The target is the SRP19 subunit of the signal recognition particle from a Thermoplasmata archaeon, possibly just one domain of it: MPDHLYVYPTYLERGASRQDGRRIPATLALENASHEEIEAAARRLGFTATDEPNKQYPRTAFDSAGRVKIQKPPSMPKTRVLRALAEEIRRGRGRSGKP

The starting binder is a nanobody of 118 residues: QVQLVETGGGLVQPGGSLKLSCAASGSISNLNYVGWYRQAPGKQRELVATMIIALDSDSEDSVKGRFTISRDNAKNTVYLQMNSLKPEDTAVYYCNAALKGSPGIGYWGQGTQVTVSS

A model of the two together, with the target as the first chain:
């Protein structure tokens, strides 16, 4: 049976403390990560991902930032997926910065 | 359907090195994930290293920086380079993989024994 992981942009946000919901070290985190970037990165990494743009993280009262439902292999740790997403988003931002 | 075969285990002295191989029966480009796990007698199977195949330079520090996972796409093989081996690294090492787009389908190899002893 596959596992599901809901990924909110706050999980990856450098400006958020861990108490605010960040779930990766600040050194790996991103500024202004978006649900679209998360979905795209998940798909490039080979995951099945469903974008849910109307969902909100409970602790950010006015941030309608969405979330992405990711199906992951049961043997893969959730934290490994989160780190990979952050790395892949950063890599994608580097690519979009080239002509 | 993917078959995984681990090789490269054996007996090695403390401080030595081994390189394990996990050969896949098909292209590793069809895999989402490859993980190395180990199980010592009387212990639960534990994750040693992981690789998400789509990442170009995914090298994860595991076992205090002594192990490195890598791959060779042409040979459809994922490797575990094990350095500075210690007796507590003695275990059966298993390769585990999952297919892209089929997250409920996972595959395990039969394992390869690594023994670190004087």
């Amino acid at each position: 049976m596959p596992d599901h992981l809901y990924v909110y942009p706050t999980y990856l946000e450098r400006g958020a403390s861990r108490q605010d919901g960040r779930r990766i070290p600040a050194t790996l985190a991103l500024e202004n990560a978006s649900h679209e970037e998360i979905e795209a990165a998940a798909r490039r990494l080979g995951f099945t991902a469903t974008d849910e743009p109307n969902k909100q993280y409970p602790r950010t009262a006015f941030d309608s930032a969405g979330r992405v439902k990711i199906q992951k292999p049961p043997s893969m740790p959730k934290t490994r997926v989160l780190r990979a997403l952050a790395e892949e988003i950063r890599r994608g931002r580097g690519r979009s910065g080239k002509p | 359907q993917v078959q995984l075969v681990e090789t490269g285990g054996g007996l090695v002295q403390p401080g030595g090195s081994l390189k394990l191989s996990c050969a896949a029966s098909g292209s590793i480009s069809n895999l989402n994930y490859v993980g190395w796990y180990r199980q010592a007698p009387g212990k639960q199977r534990e994750l040693v290293a992981t690789m998400i195949i789509a990442l170009d330079s995914d090298s994860e520090d595991s076992v205090k920086g002594r192990f490195t996972i890598s791959r060779d796409n042409a040979k459809n093989t994922v490797y575990l380079q094990m350095n500075s081996l210690k007796p507590e690294d003695t275990a059966v090492y298993y390769c585990n993989a999952a297919l892209k787009g089929s997250p409920g389908i996972g595959y395990w190899g039969q394992g390869t024994q690594v023994t670190v002893s004087s």

The site on the target combines two helical patches, around L45 and from R80 to R91, with the G46–T48 loop and the stretch from Q71 to P77. It offers nonpolar side chains such as L45, F47, P73 and M76, exposed backbone groups, and the positive charges of R80 and R91. The nanobody meets it with all three CDR loops and part of its framework.

Residues are numbered sequentially along each chain, without an antibody numbering scheme. The structures here are models, so every effect on binding is a prediction, with no measurement behind it. Each variant is built on and compared with the best design so far, called the parent.

## Variant 1: D56N

Changing D to N at position 56, in CDR2, leaves predicted affinity about the same. In the parent, D56 lies against the target's R91 and forms a salt bridge with it. Asparagine has nearly the same shape without the charge, and it makes no stable contact. That salt bridge therefore seems to contribute little. The starting design remains the parent.

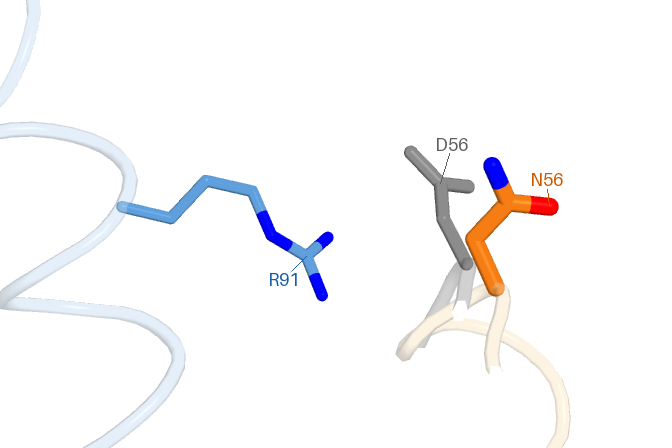
D56N beside the target's R91, with the old side chain in gray, the new one in orange and the target in blue. Here and below, any dashes link polar atoms that lie close in one sampled model; the description keeps to bonds found in a majority of the models.

## Variant 2: N32F, Y33S, K100V

Together, N to F at position 32, Y to S at 33 and K to V at 100 are predicted to impair binding severely. In the parent's CDR1, N32 hydrogen bonds to the backbone of the target's L45 and touches F47, while Y33 rests on P73 and M76. In CDR3, K100 lies against the target's G46.

The variant cannot be placed reliably on the target, so its new contacts are unknown. Trading a tyrosine ring for a small serine could remove useful packing, but any of the three mutations may be responsible. None is kept.

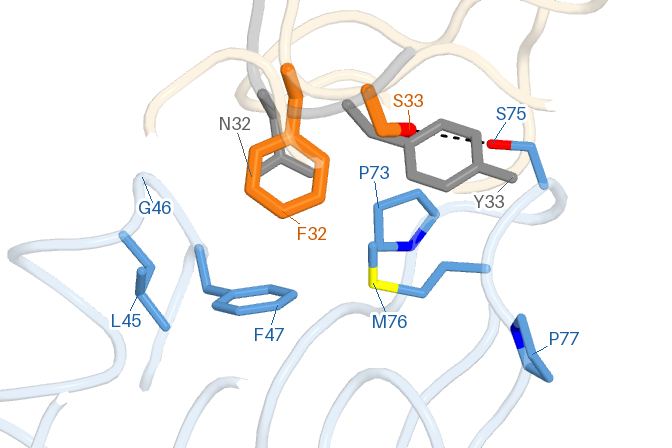
N32F and Y33S near the target's L45, F47, P73 and M76.

## Variant 3: N32R

With N to R at position 32 alone, computed binding goes down sharply. The model finds no dependable arrangement for the complex. Arginine is much longer than asparagine and carries a charge, which plausibly suits it poorly to a spot bordered by the target's L45 and F47. The parent keeps N32.

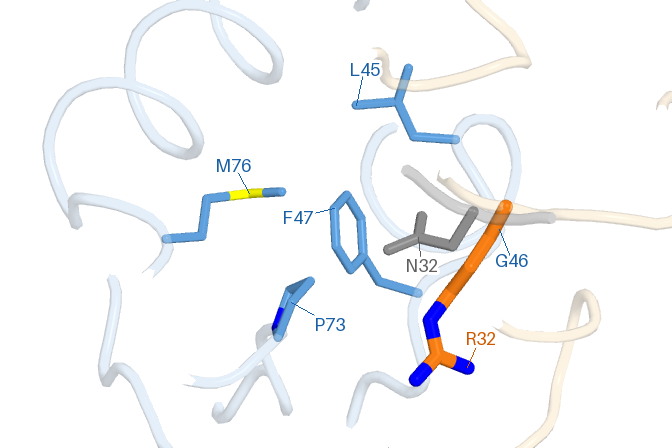
N32R with the target's L45, G46, F47, P73 and M76.

## Variant 4: I52L, D58N, N96T

Combining I to L at position 52, D to N at 58 and N to T at 96 is predicted to diminish binding. In CDR2, L52 keeps isoleucine's contacts with the target's M76 and R80 but loses L45. N58 gives up both a salt bridge to the target's R80 and an unfavorable closeness to E87. In CDR3, T96 only grazes the target's S75, to which N96 forms a hydrogen bond.

The binder's N32 also loses its contact with the target's F47, and K100 its contact with G46, although P103 and W108 find new ones. The cost may be spread over several losses, and the variant is set aside.

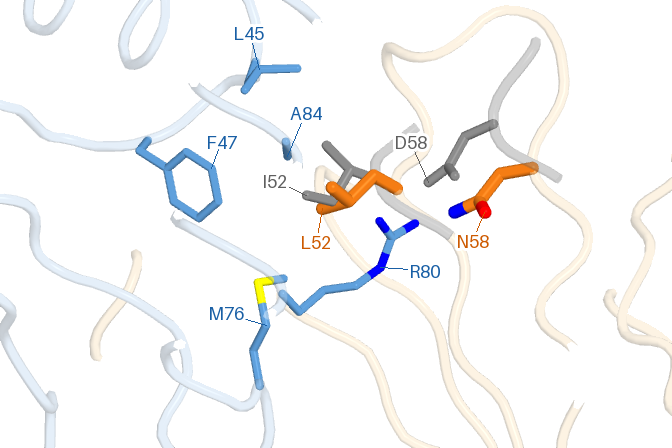
I52L and D58N near the target's L45, M76, R80 and A84.

## Variant 5: D58H, N96F, K100R

Predicted affinity holds roughly steady with D to H at position 58, N to F at 96 and K to R at 100. H58 loses the salt bridge to the target's R80, and F96 replaces the hydrogen bond to S75 with packing. R100 skims the target from R43 to G46, where lysine sits against G46. The binder's D56 loses its bridge to R91 as well.

These polar contacts appear dispensable, unless gains and losses are cancelling. The parent is unchanged.

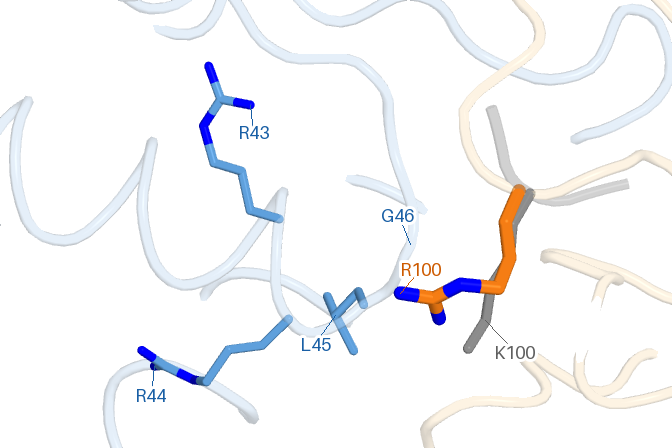
K100R alongside the target's R43, R44, L45 and G46.

## Variant 6: Y33R

Mutating Y to R at position 33 is predicted to diminish binding greatly, and no trustworthy bound structure emerges. Tyrosine lays a broad ring against the target's P73 and M76, and both proline and methionine are good partners for aromatic rings. A flexible, charged arginine probably cannot reproduce that fit. Y33 stays.

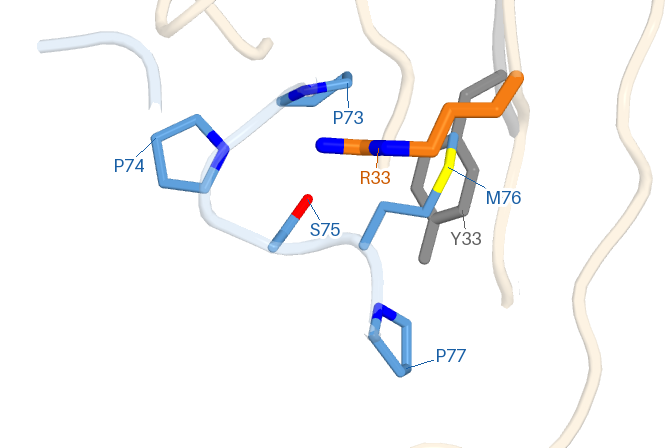
Y33R, overlaid on the parent's pose, with the target's P73 through P77.

## Variant 7: Y33L, A54V, G101Y

Computed binding goes down with Y to L at position 33, A to V at 54 and G to Y at 101. In the parent, Y33 covers the target's P73 and M76, A54 touches L45, and G101 brushes G46 and T48.

The variant's placement is too uncertain to read contacts from. Leucine keeps position 33 nonpolar but lacks the ring, and the other two mutations add bulk close to the target. Their effects cannot be separated, and all three are dropped.

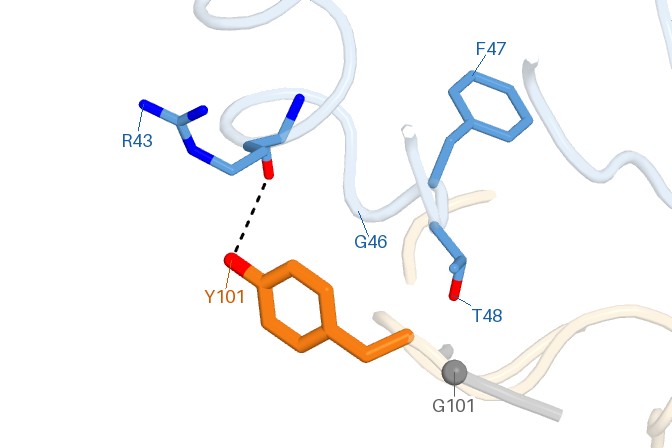
G101Y near the target's R43, G46, F47 and T48.

## Variant 8: Y33K

Predicted affinity decreases steeply when Y becomes K at position 33. Again the complex has no reliable model. Like arginine, lysine offers a charged chain where the parent has a ring on the target's P73 and M76. The two single mutations suggest that this packing helps anchor the nanobody, and the parent retains tyrosine.

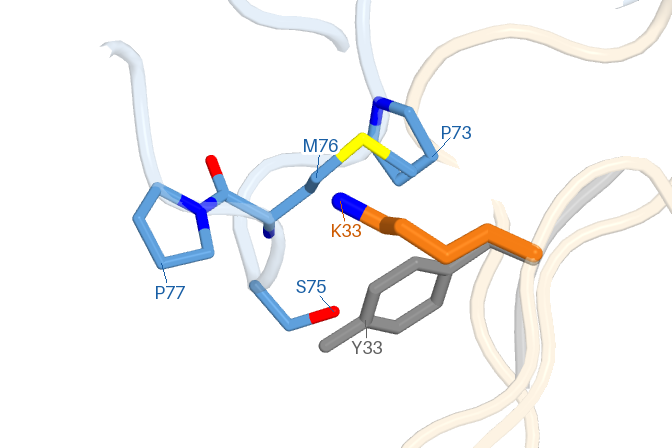
Y33K, superimposed on the parent's pose, with the target's P73, S75, M76 and P77.

## Variant 9: G106E

G to E at position 106, in CDR3, is predicted to boost binding. Glycine has no side chain and makes no lasting contact here. Glutamate lies along the target's P73, P74 and S75, and hydrogen bonds to both the backbone and the side chain of S75.

A carboxylate is a good hydrogen bond acceptor even without a positive partner. The gain likely comes from using it at a previously idle position. This variant becomes the parent.

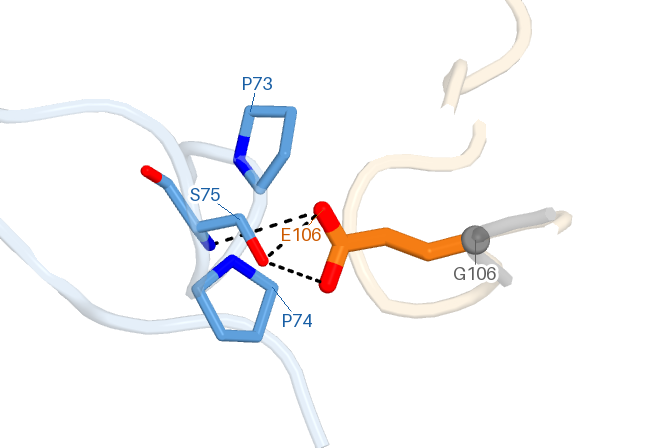
G106E with the target's P73, P74 and S75.

## Variant 10: T50I

Predicted affinity increases with T to I at position 50, in CDR2. Threonine hydrogen bonds to the target's R80 in the starting design, but in the current parent it only brushes P77 and R80. Isoleucine packs against M76 and R80.

Both residues branch close to the backbone, but isoleucine is larger and wholly nonpolar. That probably suits methionine and the hydrocarbon part of arginine's side chain. The new parent carries I50 and E106.

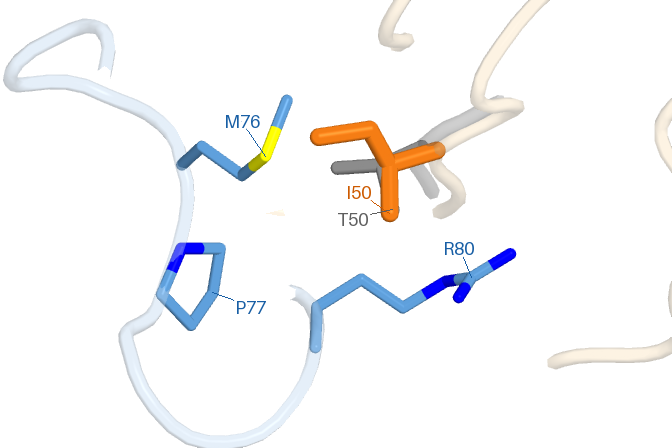
T50I with the target's M76, P77 and R80.

## Variant 11: N32R, I50T, G104D

The combination of N to R at position 32, I back to T at 50 and G to D at 104 is predicted to impair binding heavily. R32 touches the target's G46 and F47, with its hydrogen bond shifted from the backbone of L45 to that of G46. T50 hydrogen bonds to R80 but gives up the packing on M76. D104 settles against the target's M1 and P2, which glycine hardly reaches.

The binder's L55 also pulls away from the target's A84 and E87. The earlier single mutations disfavor both R32 and T50, so D104 cannot be judged here. The parent stands.

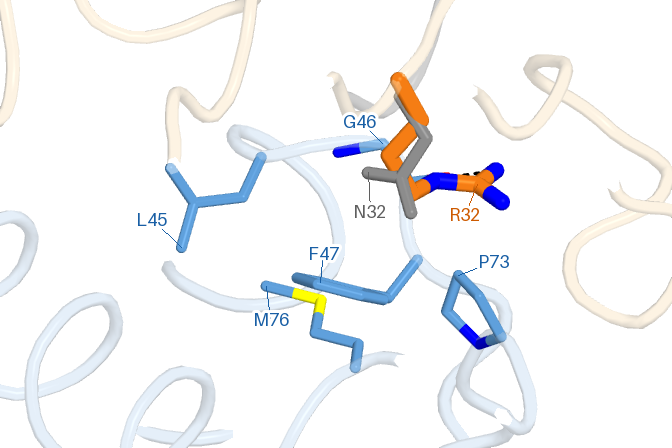
N32R among the target's L45, G46, F47, P73 and M76.

## Variant 12: N32D

Swapping N for D at position 32 makes computed binding go down by a wide margin. Aspartate loses both the hydrogen bond to the target's L45 backbone and the contact with F47, and merely grazes G46. The binder's K100 slips off G46 too.

Asparagine can donate a hydrogen bond to a backbone carbonyl, whereas aspartate normally cannot. Taken with arginine, this suggests that the spot tolerates neither charge. The mutation is not kept.

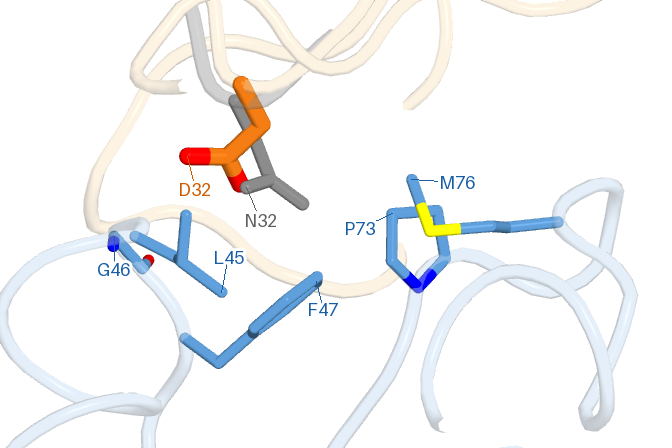
N32D near the target's L45, G46, F47, P73 and M76.

## Variant 13: K100M

K to M at position 100 has little effect on predicted affinity. Methionine keeps lysine's contact with the target's G46 and adds L45, while the backbone of the binder's G101 gains a hydrogen bond to T48. In exchange, the binder's A98 loses the target's P73, and P103 loses P2. The positive charge seems unnecessary, but removing it brings no net gain, so K100 stays.

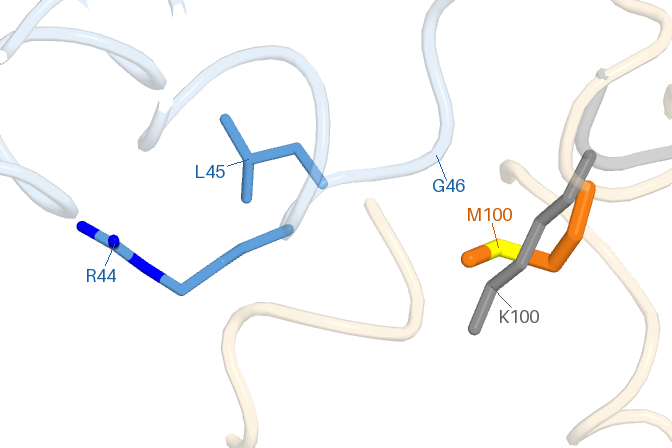
K100M beside the target's R44, L45 and G46.

## Variant 14: S57T

Computed binding is essentially unchanged by S to T at position 57. Neither residue makes a stable contact from this CDR2 position, so the extra methyl group presumably has nothing on the target to engage. The parent keeps serine.

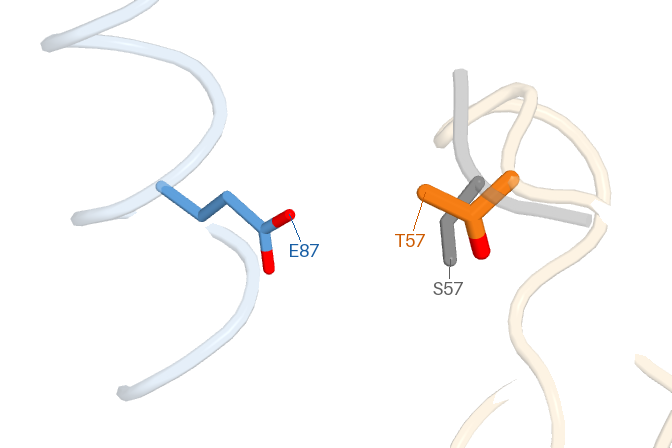
S57T with the target's E87.

## Variant 15: I50T, S102T, G104P

Predicted affinity decreases with I to T at position 50, S to T at 102 and G to P at 104. CDR3 gains contacts: T102 touches and hydrogen bonds to the target's T48, which serine does not steadily reach. P104 packs against P2 and Q71 through P73, where glycine only skims the start of the target chain.

However, T50 again trades packing on the target's M76 and R80 for a hydrogen bond to R80, and the binder's L55 again leaves A84 and E87. The reversion is a plausible cause, though the CDR3 mutations may contribute. None is carried forward.

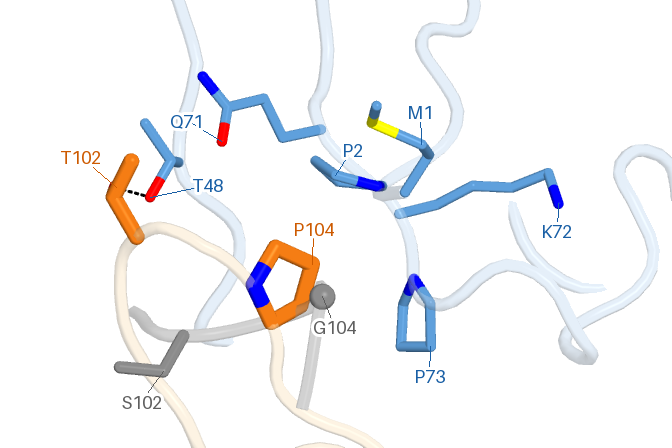
G104P and S102T near the target's P2, T48, Q71, K72 and P73.

## Variant 16: I50Y, I52Q, P103W

I to Y at position 50, I to Q at 52 and P to W at 103 are jointly predicted to impair binding. Y50 preserves the contacts with the target's M76 and R80. Q52 leaves those residues for L45 and A84 and hydrogen bonds to the L45 backbone, while the binder's N32 loses its own bond to that backbone.

W103 touches the target's T48 and Q71, whereas proline fits against P2 and Q71 through P73. Lost nonpolar packing at either 52 or 103 could explain the result. The parent stays as it is.

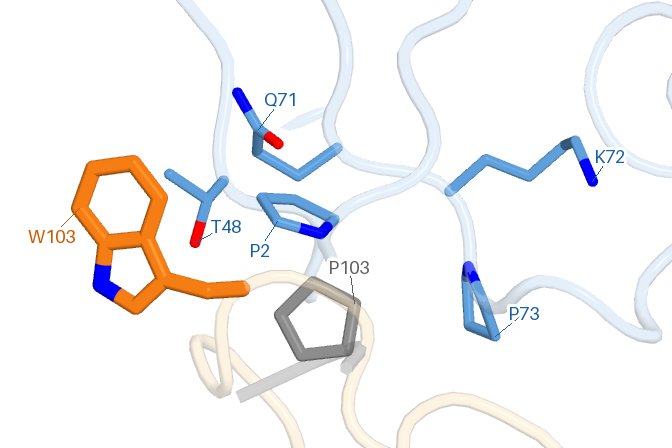
P103W with the target's P2, T48, Q71, K72 and P73.

## Variant 17: N32D, D56E, E106D

With N to D at position 32, D to E at 56 and E to D at 106, predicted affinity decreases drastically. There is no dependable model of the complex. In this parent, N32 engages the target's L45 and F47, D56 hardly touches R91, and E106 hydrogen bonds to S75.

The shorter D106 might fall short of S75, but D32 alone already causes a large predicted loss. The variant says little about the other two mutations and is discarded.

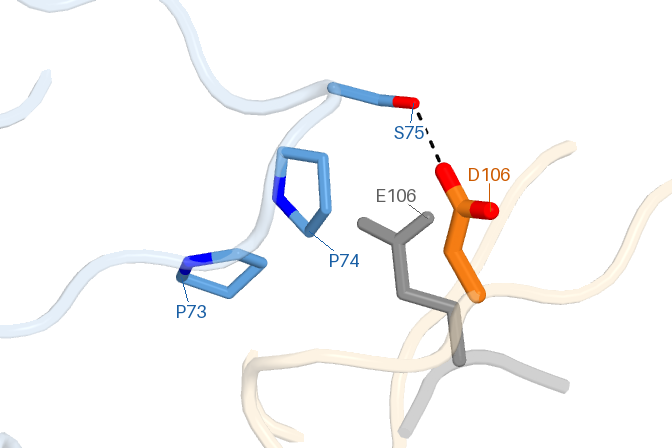
E106D near the target's P73, P74 and S75.

## Variant 18: N32L, G101P, P103S

N to L at position 32, G to P at 101 and P to S at 103 are together predicted to improve binding. L32 gives up the hydrogen bond to the target's L45 and nestles among G46, F47, P73 and M76. An uncharged side chain of moderate size appears well suited to this largely nonpolar spot.

In CDR3, P101 loses glycine's backbone hydrogen bond to the target's G46, and S103 only brushes the surface that proline packs against. Between them, the binder's unchanged S102 now bonds to G46 backbone to backbone, touches F47 and hydrogen bonds to T48. Moving the proline may reshape the loop to allow this. No single mutation can take the credit, and all three pass into the new parent.

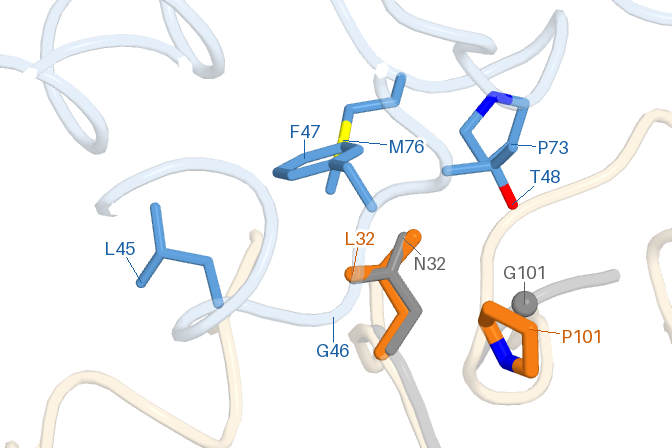
N32L and G101P with the target's L45 through T48, P73 and M76.

## Variant 19: S103F

Computed binding goes down when S becomes F at position 103. Despite its size, phenylalanine only grazes the target's P2, T48 and Q71, so it adds little over serine's light contacts. The neighboring S102 loses its contact with the target's F47 and a hydrogen bond to the T48 backbone, and the binder's A98 leaves P73.

A new salt bridge from the binder's E60 to the target's R83 does not make up for this. The large ring probably disturbs how CDR3 sits, and S103 is retained.

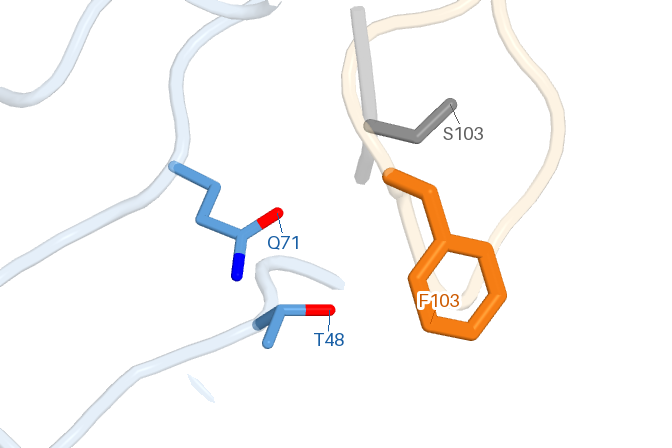
S103F with the target's T48 and Q71.

## The resulting design

The best design is variant 18, which carries N32L, T50I, G101P, P103S and G106E. Its predicted binding is far better than that of the starting nanobody, and its interface is modeled with confidence.

Its sequence is: QVQLVETGGGLVQPGGSLKLSCAASGSISNLLYVGWYRQAPGKQRELVAIMIIALDSDSEDSVKGRFTISRDNAKNTVYLQMNSLKPEDTAVYYCNAALKPSSGIEYWGQGTQVTVSS

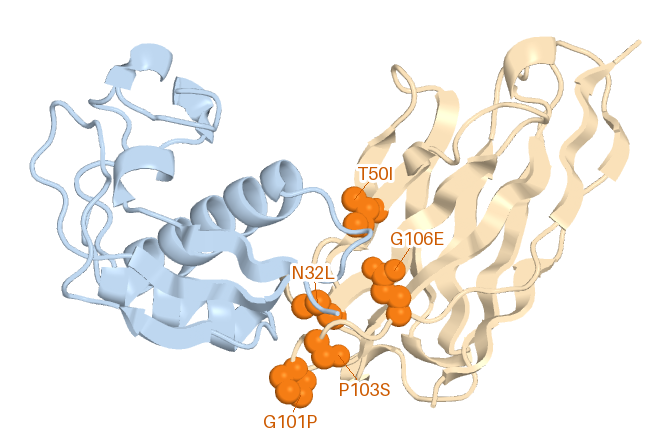
The final complex, with the target in pale blue, the binder in pale orange and side chains that differ from the start as orange spheres.

## What this target wants from a binder

The predictions favor nonpolar packing around the target's F47, P73 and M76, extending to R80. On the binder, that means tyrosine at 33, isoleucine at 50 and an uncharged residue at 32, with leucine in the best combination. I52 joins this packing, while A54 and L55 cover the target's L45, though none of these three is tested alone.

Around that core, the models favor hydrogen bonds to the target's loops. Glutamate at binder position 106 reaches the target's S75, whose backbone also bonds to the framework's Y37. Serine at 102, flanked by P101 and a small residue at 103, engages the target's G46 through T48.

The models argue against either charge at binder position 32, a positive residue in place of Y33, a return to threonine at 50 and a bulky aromatic ring at 103. Positions 56, 57 and 100 tolerate the single mutations tried, and the salt bridge to the target's R91 appears optional. Added contacts do not guarantee better predicted binding, especially when they come at the expense of the central packing.